The target is a heme-binding protein from Rhodococcus, possibly a single domain of it. The site lies mainly on two helices, one near each end of the chain, and mixes hydrophobic side chains with arginines, histidines and acidic residues.

Target sequence: MTLTATRAQLALDLARRHAATFDAAVAVSVVDDAGNLMCCSRTDGAASELLESATRTALGAARRMSGTPDGRGVEPAPGVTVDCGVVPAWTPHPADKPGAVGVLAVATSVSGAGPRIVETVIDEIRRFDERHRHNIS

Starting antibody Fv: VH: EVQLVQSGAEVKKPGESLKISCKGSGYTFTLYTIGWVRQMPGKGLEWMGLIIAFDDKTEYSPSFQGQVTISADKSITTAYLQWSSLKASDTAMYYCAREPVFRPGRDLSWGQGTLVTVSS VL: DIVMTQTPLSSPVTLGQPASISCRSSQSLVFSSGINGLSWLQQRPGQPPRLLIYEASNLASGVPDRFSGSGAGTDFTLKISRVEAEDVGVYYCMQNRQDPVTFGGGTKVEIK

The predicted pose of the binder on its target:
């Protein structure tokens, strides 16, 4: 099971919506579990280096998920926090451990916004999947 | 302001085709589902199915699978319900309703309804 | 499919008196997050349905606080603390925990 462009775009759109509720300028990156960038954007007012920080962090997290060694840790840009969440697989019948298909990363200079945005987006995707599960086959 | 505006009432004969519409405005169309609900005269509400606007996937109630087609056009933020061959038993009020992808039930809002009358 | 059973079928009420409507589901309506996928709708005569309560107990925007919802899992209740003339109509519970979405059979509230 791989991350689709549509599911990546959903995660990105939800992150941008929640950034607006925090009045936070953010950069968002979504990568698949093979370390391929699927989509990214930044909101108005977000410095361009936030996008690099989100993307690098997401790629690093994806490598750790795949077991690929990374001799260098992810280095956040000065004054920026980057928060990541695992994008779950969309399956009709989840196994005991639903697969992780990608990483959502949110970079911002607004204290506390990143973790809340990431947590909320991932929870919303899970609830969407739980409702529509029986109709996927 | 969120609005769901449905196409006008229809009077049809059995065997005719029909496509009714539901135009949404005032919200991010791709972050919501559009569902269709039938209400037969004097009866309760029946969910027919939905379209998930961000990927165009459809889900149908088993009672309506193969009986109708649900579609959407994102460029004009409009969902559709269509029949290839109407029956007299399709006479009913049809509502569209939107529901957020991210929080089912919250922000549920309804179109004004489209009355479809199918008679010989 | 989740079967929604709603009682009573009709609730004639004297103005200013309370009304209570029960809804039971054939399966739990709880998401893994703990949220209940249960809504209450009002349909006034000649109008489309209107959301009253979402997630079992949360009042929708613009709905008067004489309406309240309670319950969890499979048993849910809508209460109107003091029925007003504008409350006449049919009330439905609706589960949106899993597709297909299903409704209760409706409860007609009317003034006696």
């Amino acid at each position: 099971m791989t991350l689709t462009a549509t599911r990546a775009q959903l995660a990105l759109d939800l992150a941008r919506r929640h950034a607006a509720t925090f009045d936070a300028a953010v950069a968002v990156s979504v990568v698949d579990d093979a370390g391929n960038l699927m989509c990214c954007s930044r909101t108005d007012g977000a410095a361009s280096e936030l996008l690099e920080s989100a993307t690098r962090t997401a790629l690093g997290a994806a490598r750790r998920m795949s077991g690929t060694p990374d001799g260098r840790g992810v280095e956040p840009a000065p004054g920026v926090t980057v928060d990541c969440g695992v994008v779950p697989a969309w399956t009709p019948h989840p196994a005991d451990k639903p697969g992780a298909v990608g990483v959502l990363a949110v970079a911002t200079s607004v204290s506390g916004a990143g973790p809340r945005i990431v947590e909320t987006v991932i929870d919303e995707i899970r609830r969407f999947d739980e409702r529509h599960r029986h109709n996927i086959s | 302001e969120v609005q769901l505006v449905q196409s006008g009432a229809e009077v049809k004969k059995p065997g005719e085709s029909l496509k009714i519409s539901c135009k949404g405005s005032g919200y991010t169309f791709t972050l919501y589902t559009i569902g269709w609900v039938r209400q037969m005269p004097g009866k309760g509400l029946e969910w027919m199915g939905l379209i998930i606007a961000f990927d165009d996937k459809t889900e149908y109630s088993p009672s309506f699978q193969g009986q109708v087609t649900i579609s959407a056009d994102k460029s004009i933020t409009t969902a559709y319900l269509q029949w290839s061959s109407l029956k007299a038993s399709d006479t009913a009020m049809y509502y569209c309703a939107r529901e957020p992808v991210f929080r089912p039930g919250r922000d549920l809002s309804w179109g004004q309804g489209t009355l479809v009358t199918v008679s010989s | 499919d989740i079967v929604m059973t709603q009682t009573p079928l009709s609730s004639p009420v004297t103005l200013g008196q309370p009304a209570s409507i029960s809804c039971r589901s054939s399966q739990s309506l709880v998401f893994s997050s703990g949220i209940n996928g249960l809504s209450w709708l009002q349909q006034r005569p000649g109008q489309p349905p209107r959301l009253l309560i979402y997630e079992a107990s949360n009042l929708a925007s613009g709905v008067p606080d004489r309406f309240s919802g309670s319950g969890a899992g499979t048993d849910f209740t809508l209460k109107i603390s003091r029925v007003e003339a504008e409350d006449v109509g049919v009330y439905y519970c609706m589960q949106n925990r899993q597709d297909p979405v299903t409704f209760g059979g409706g409860t007609k509230v009317e003034i006696k």

Binder residues are labelled HC (heavy chain) or LC (light chain), and unlabelled residues belong to the target. Numbering runs sequentially along each chain. All structures and binding outcomes here are computed predictions rather than measurements. Each round is built on and compared with the incumbent, the best design so far.

## Round 1: LC F31M

LC F31M is predicted to impair binding severely. In CDR-L1, LC Phe31 rests against Arg127 and Glu130, whereas the methionine variant cannot be placed reliably on the target. A flexible side chain may be a poor substitute for a flat ring here.

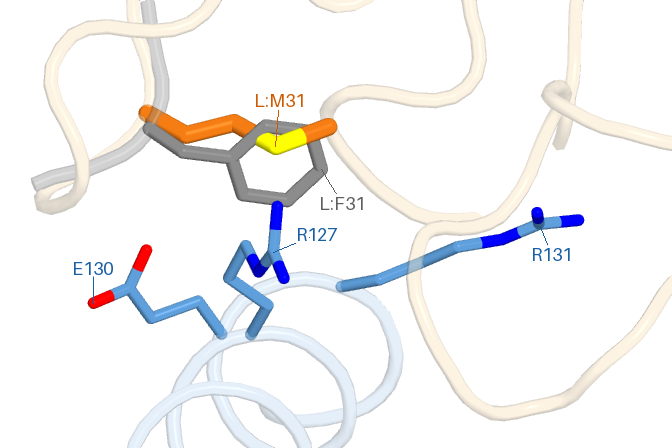
LC F31M is overlaid on the incumbent's pose, with the old side chain gray, the new one orange, and target Arg127, Glu130 and Arg131 blue. In every panel, a dashed line is a polar contact in that particular model; a bond that most other predictions lack is treated as absent in the text.

## Round 2: LC I35W and LC R97W

With LC I35W and LC R97W, the Fv is predicted to bind much more weakly. LC Ile35 contacts Arg127, and LC Arg97 hydrogen-bonds to the Glu130 backbone. The variant has no dependable binding geometry. The tryptophans may crowd this helix, but their effects cannot be separated.

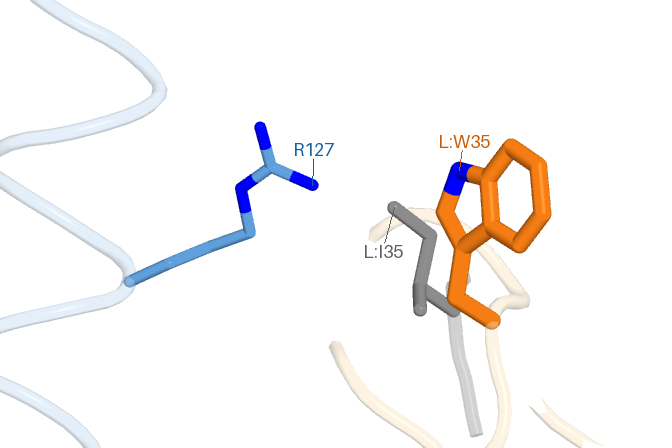
LC I35W is superimposed on the incumbent's pose beside Arg127.

## Round 3: HC I52L

HC I52L leaves predicted binding essentially unchanged and is not kept. The CDR-H2 isoleucine lies against Phe128, while leucine makes no persistent contact, suggesting that this interaction contributes little.

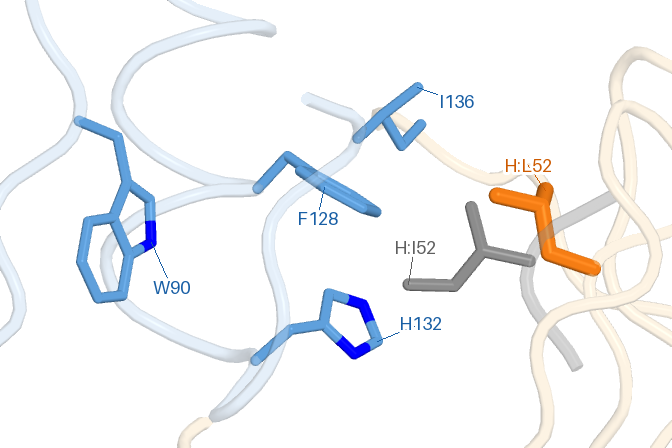
HC I52L is shown with Trp90, Phe128, His132 and Ile136.

## Round 4: LC D99E

The LC D99E variant is predicted to bind far more weakly. In CDR-L3, LC Asp99 forms a salt bridge and a backbone-to-backbone hydrogen bond with Arg131, and also hydrogen-bonds to His132. Glutamate preserves the charge but yields no trustworthy complex, so its extra methylene probably fits this network poorly.

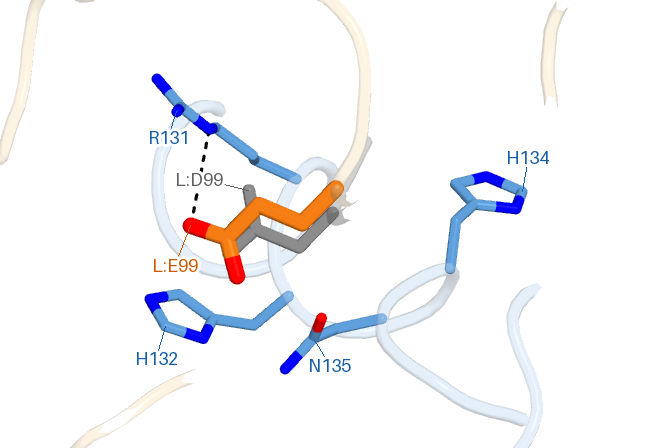
LC D99E appears with Arg131, His132, His134 and Asn135.

## Round 5: HC I52V and HC V101D

Together, HC I52V and HC V101D are predicted to impair binding. Both original residues touch Phe128, and HC Val101 in CDR-H3 also meets Leu10. The variant's placement is uncertain. A charge beside these hydrophobic residues could be costly, although neither substitution is tested alone.

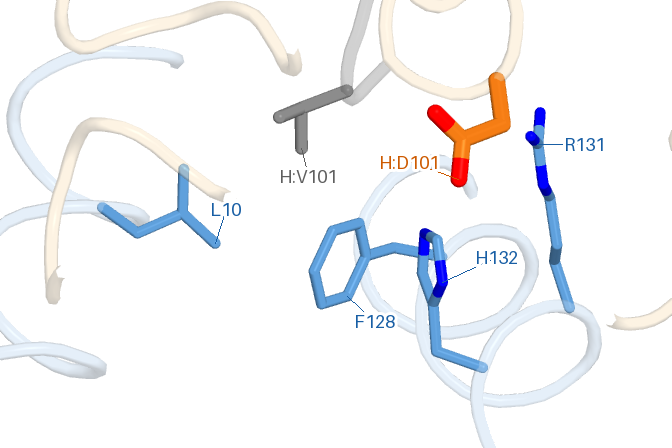
HC V101D is overlaid on the incumbent's pose near Leu10, Phe128, Arg131 and His132.

## Round 6: HC Y32D and LC F31A

Combining HC Y32D with LC F31A is predicted to impair binding greatly. HC Tyr32 only grazes Arg17, while LC Phe31 covers Arg127 and Glu130. No reliable arrangement emerges for the variant. Losing the LC ring is a plausible cause, as in round 1, but the HC substitution may contribute.

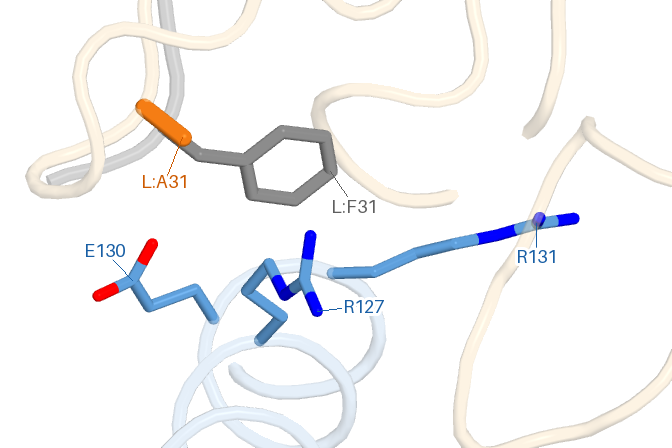
LC F31A is laid over the incumbent's pose with Arg127, Glu130 and Arg131.

## Round 7: HC T33S

HC T33S makes no appreciable difference to predicted binding, and the incumbent stays. Neither threonine nor serine engages the target consistently from this CDR-H1 position, which may explain why the methyl group is dispensable.

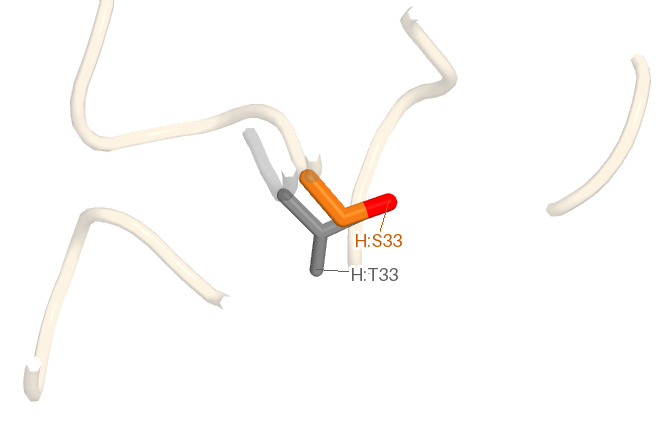
HC T33S is shown with no target residue close enough to draw.

## Round 8: LC F31E

The Fv carrying LC F31E is predicted to bind much more weakly. The ring that lies against Arg127 and Glu130 is gone, and the complex is too uncertain to assign new contacts. Repulsion from Glu130 is possible, but neutral methionine also fares badly, making the missing ring the simpler explanation.

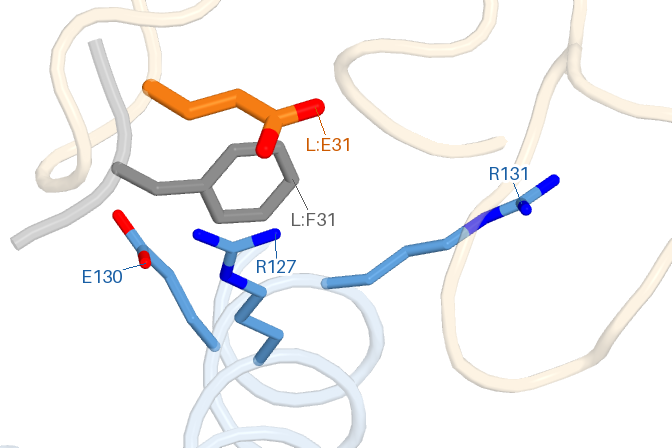
LC F31E is drawn with Arg127, Glu130 and Arg131.

## Round 9: LC D99L and LC P100A

LC D99L with LC P100A is predicted to impair binding. Leucine cannot reproduce the aspartate's side-chain bonds to Arg131 and His132. LC Pro100 has no lasting target contact but might shape the loop. Without a well-defined complex or separate variants, the cause remains unresolved.

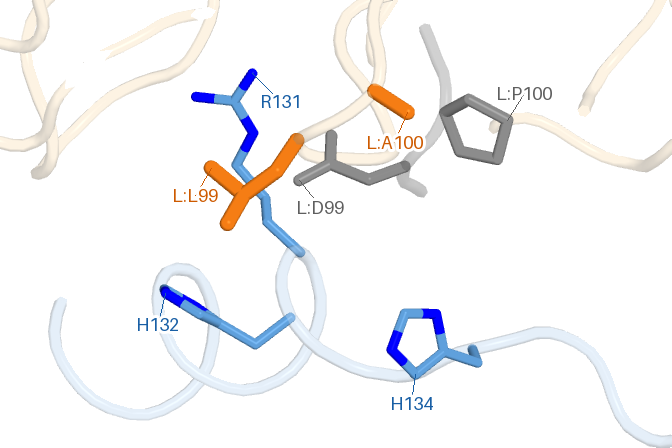
LC D99L and LC P100A appear with Arg131, His132 and His134.

## Round 10: LC Q98D

With LC Q98D, predicted binding is about the same. Both side chains merely brush Arg131 and His134, and aspartate also skims Glu130. Arg131 gains packing from LC Asp99 but loses it from HC Pro104, perhaps an even exchange. The starting design remains the incumbent.

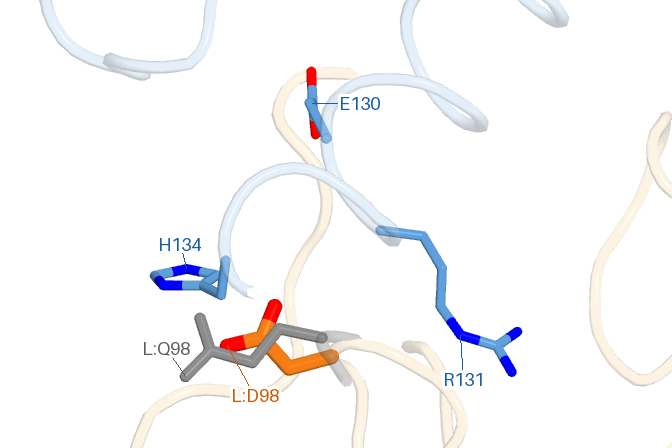
LC Q98D is shown beside Glu130, Arg131 and His134.

## Round 11: HC F54Y and LC F31Y

The variant with HC F54Y and LC F31Y is predicted to bind more tightly and becomes the incumbent. In CDR-H2, HC Phe54 contacts Thr6 and Leu10. Tyrosine keeps these contacts, reaches Gln9, and hydrogen-bonds to Asp13 and the backbone of Gln9 and Leu10. LC Tyr31 retains Arg127 and Glu130 and extends to Arg131.

Elsewhere, the HC Phe102 backbone gains a hydrogen bond to Arg127, and LC Arg97 forms a salt bridge with Glu130. Adding hydroxyls while preserving the rings appears to suit these partly polar surfaces, though neither substitution can be credited alone.

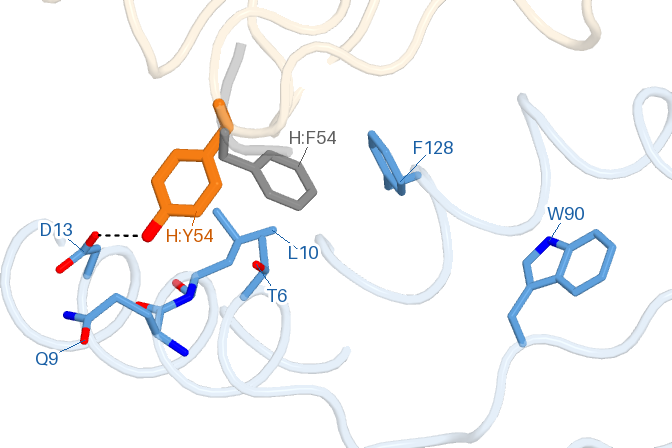
HC F54Y is drawn with Thr6, Gln9, Leu10, Asp13, Trp90 and Phe128.

## Round 12: LC Y31F and LC D99E

Introducing LC Y31F and LC D99E is predicted to impair binding, so neither is retained. Phenylalanine gives up the tyrosine's contact with Arg131. Glutamate keeps the hydrogen bonds to His132 and the Arg131 backbone but loses the salt bridge. Arg127 pairs with LC Glu55 while losing its bond to the HC Phe102 backbone. Poorer engagement of Arg131, through either substitution or both, may explain the result.

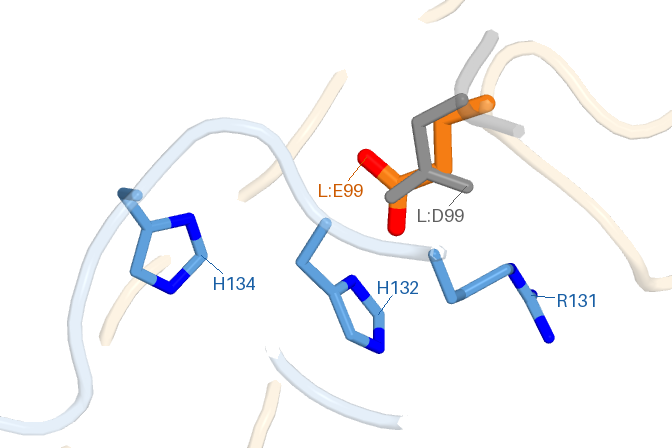
LC D99E is shown near Arg131, His132 and His134.

## Round 13: HC V101T

HC V101T is predicted to improve binding and is carried forward. Threonine, similar to valine in shape and likewise uncharged, still sits against Phe128. HC Phe102 gains contacts with Leu10 and Phe128, and HC Leu31 with Arg17, while HC Tyr54 lets go of Thr6 and Gln9. The threonine's own contact does not explain the gain, which may reflect resettling of the surrounding loops.

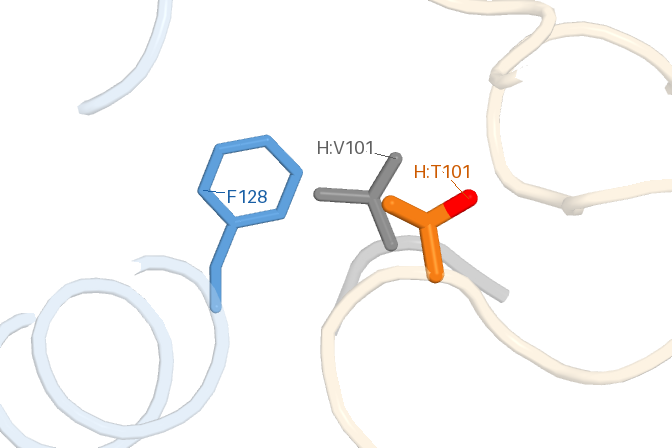
HC V101T appears beside Phe128.

## Round 14: HC P100D

With HC P100D, the Fv is predicted to bind more tightly, and the substitution is kept. The CDR-H3 proline has no stable target contact, whereas aspartate forms a salt bridge with Arg17. His132 also exchanges packing against HC Glu59 for HC Leu50. The new charge pair probably outweighs an accompanying approach of the positive HC Arg103 to Arg17.

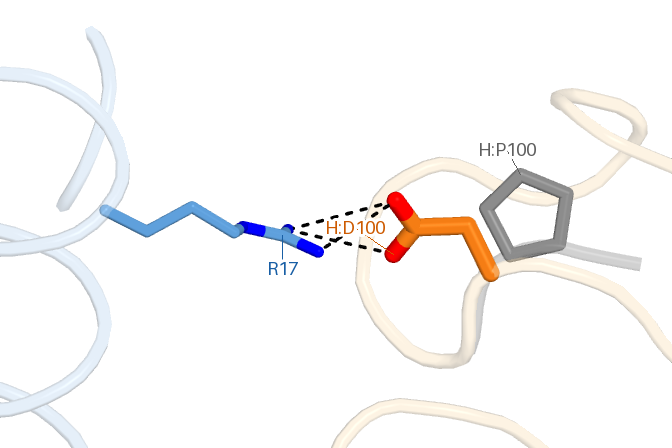
HC P100D is drawn with Arg17.

## The resulting design

The best design of the series carries HC F54Y, HC P100D, HC V101T and LC F31Y. It is predicted to bind much more tightly than the start, and its interface is modelled with confidence.

Final sequence: VH: EVQLVQSGAEVKKPGESLKISCKGSGYTFTLYTIGWVRQMPGKGLEWMGLIIAYDDKTEYSPSFQGQVTISADKSITTAYLQWSSLKASDTAMYYCAREDTFRPGRDLSWGQGTLVTVSS VL: DIVMTQTPLSSPVTLGQPASISCRSSQSLVYSSGINGLSWLQQRPGQPPRLLIYEASNLASGVPDRFSGSGAGTDFTLKISRVEAEDVGVYYCMQNRQDPVTFGGGTKVEIK

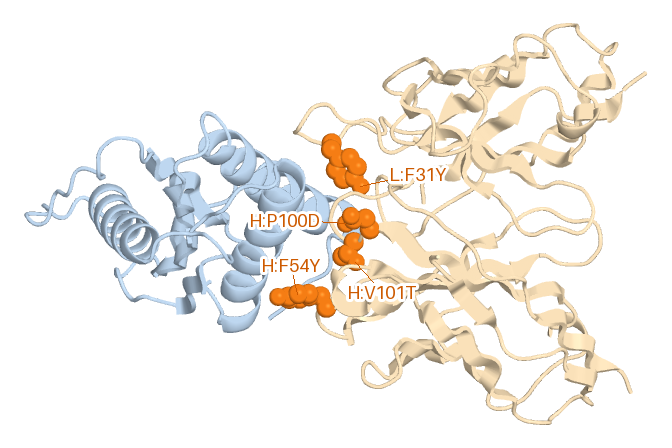
The whole final complex shows the target in pale blue, the binder in pale orange, and side chains that differ from the start as orange spheres.

## What the target favors

Along the C-terminal helix, the predictions favor an aromatic ring at LC 31 against Arg127, Glu130 and Arg131, and aspartate at LC 99 for Arg131 and His132. Salt bridges from HC Glu99 to Arg131, LC Glu55 to Arg127 and HC Arg103 to Glu124 support the final model, though these positions are never varied.

Toward the N-terminal helix, they favor aspartate at HC 100 for Arg17 and tyrosine at HC 54 for Leu10 and Asp13, the latter tested only alongside LC F31Y. Between the helices, HC Phe102 covers the hydrophobic patch, and small, neutral threonine is preferred at HC 101.

The predictions argue against removing the ring at LC 31 or replacing LC Asp99, even with glutamate. Less certainly, since the evidence comes from paired substitutions, they also disfavor a negative charge at HC 101 and bulky tryptophans at LC 35 and LC 97.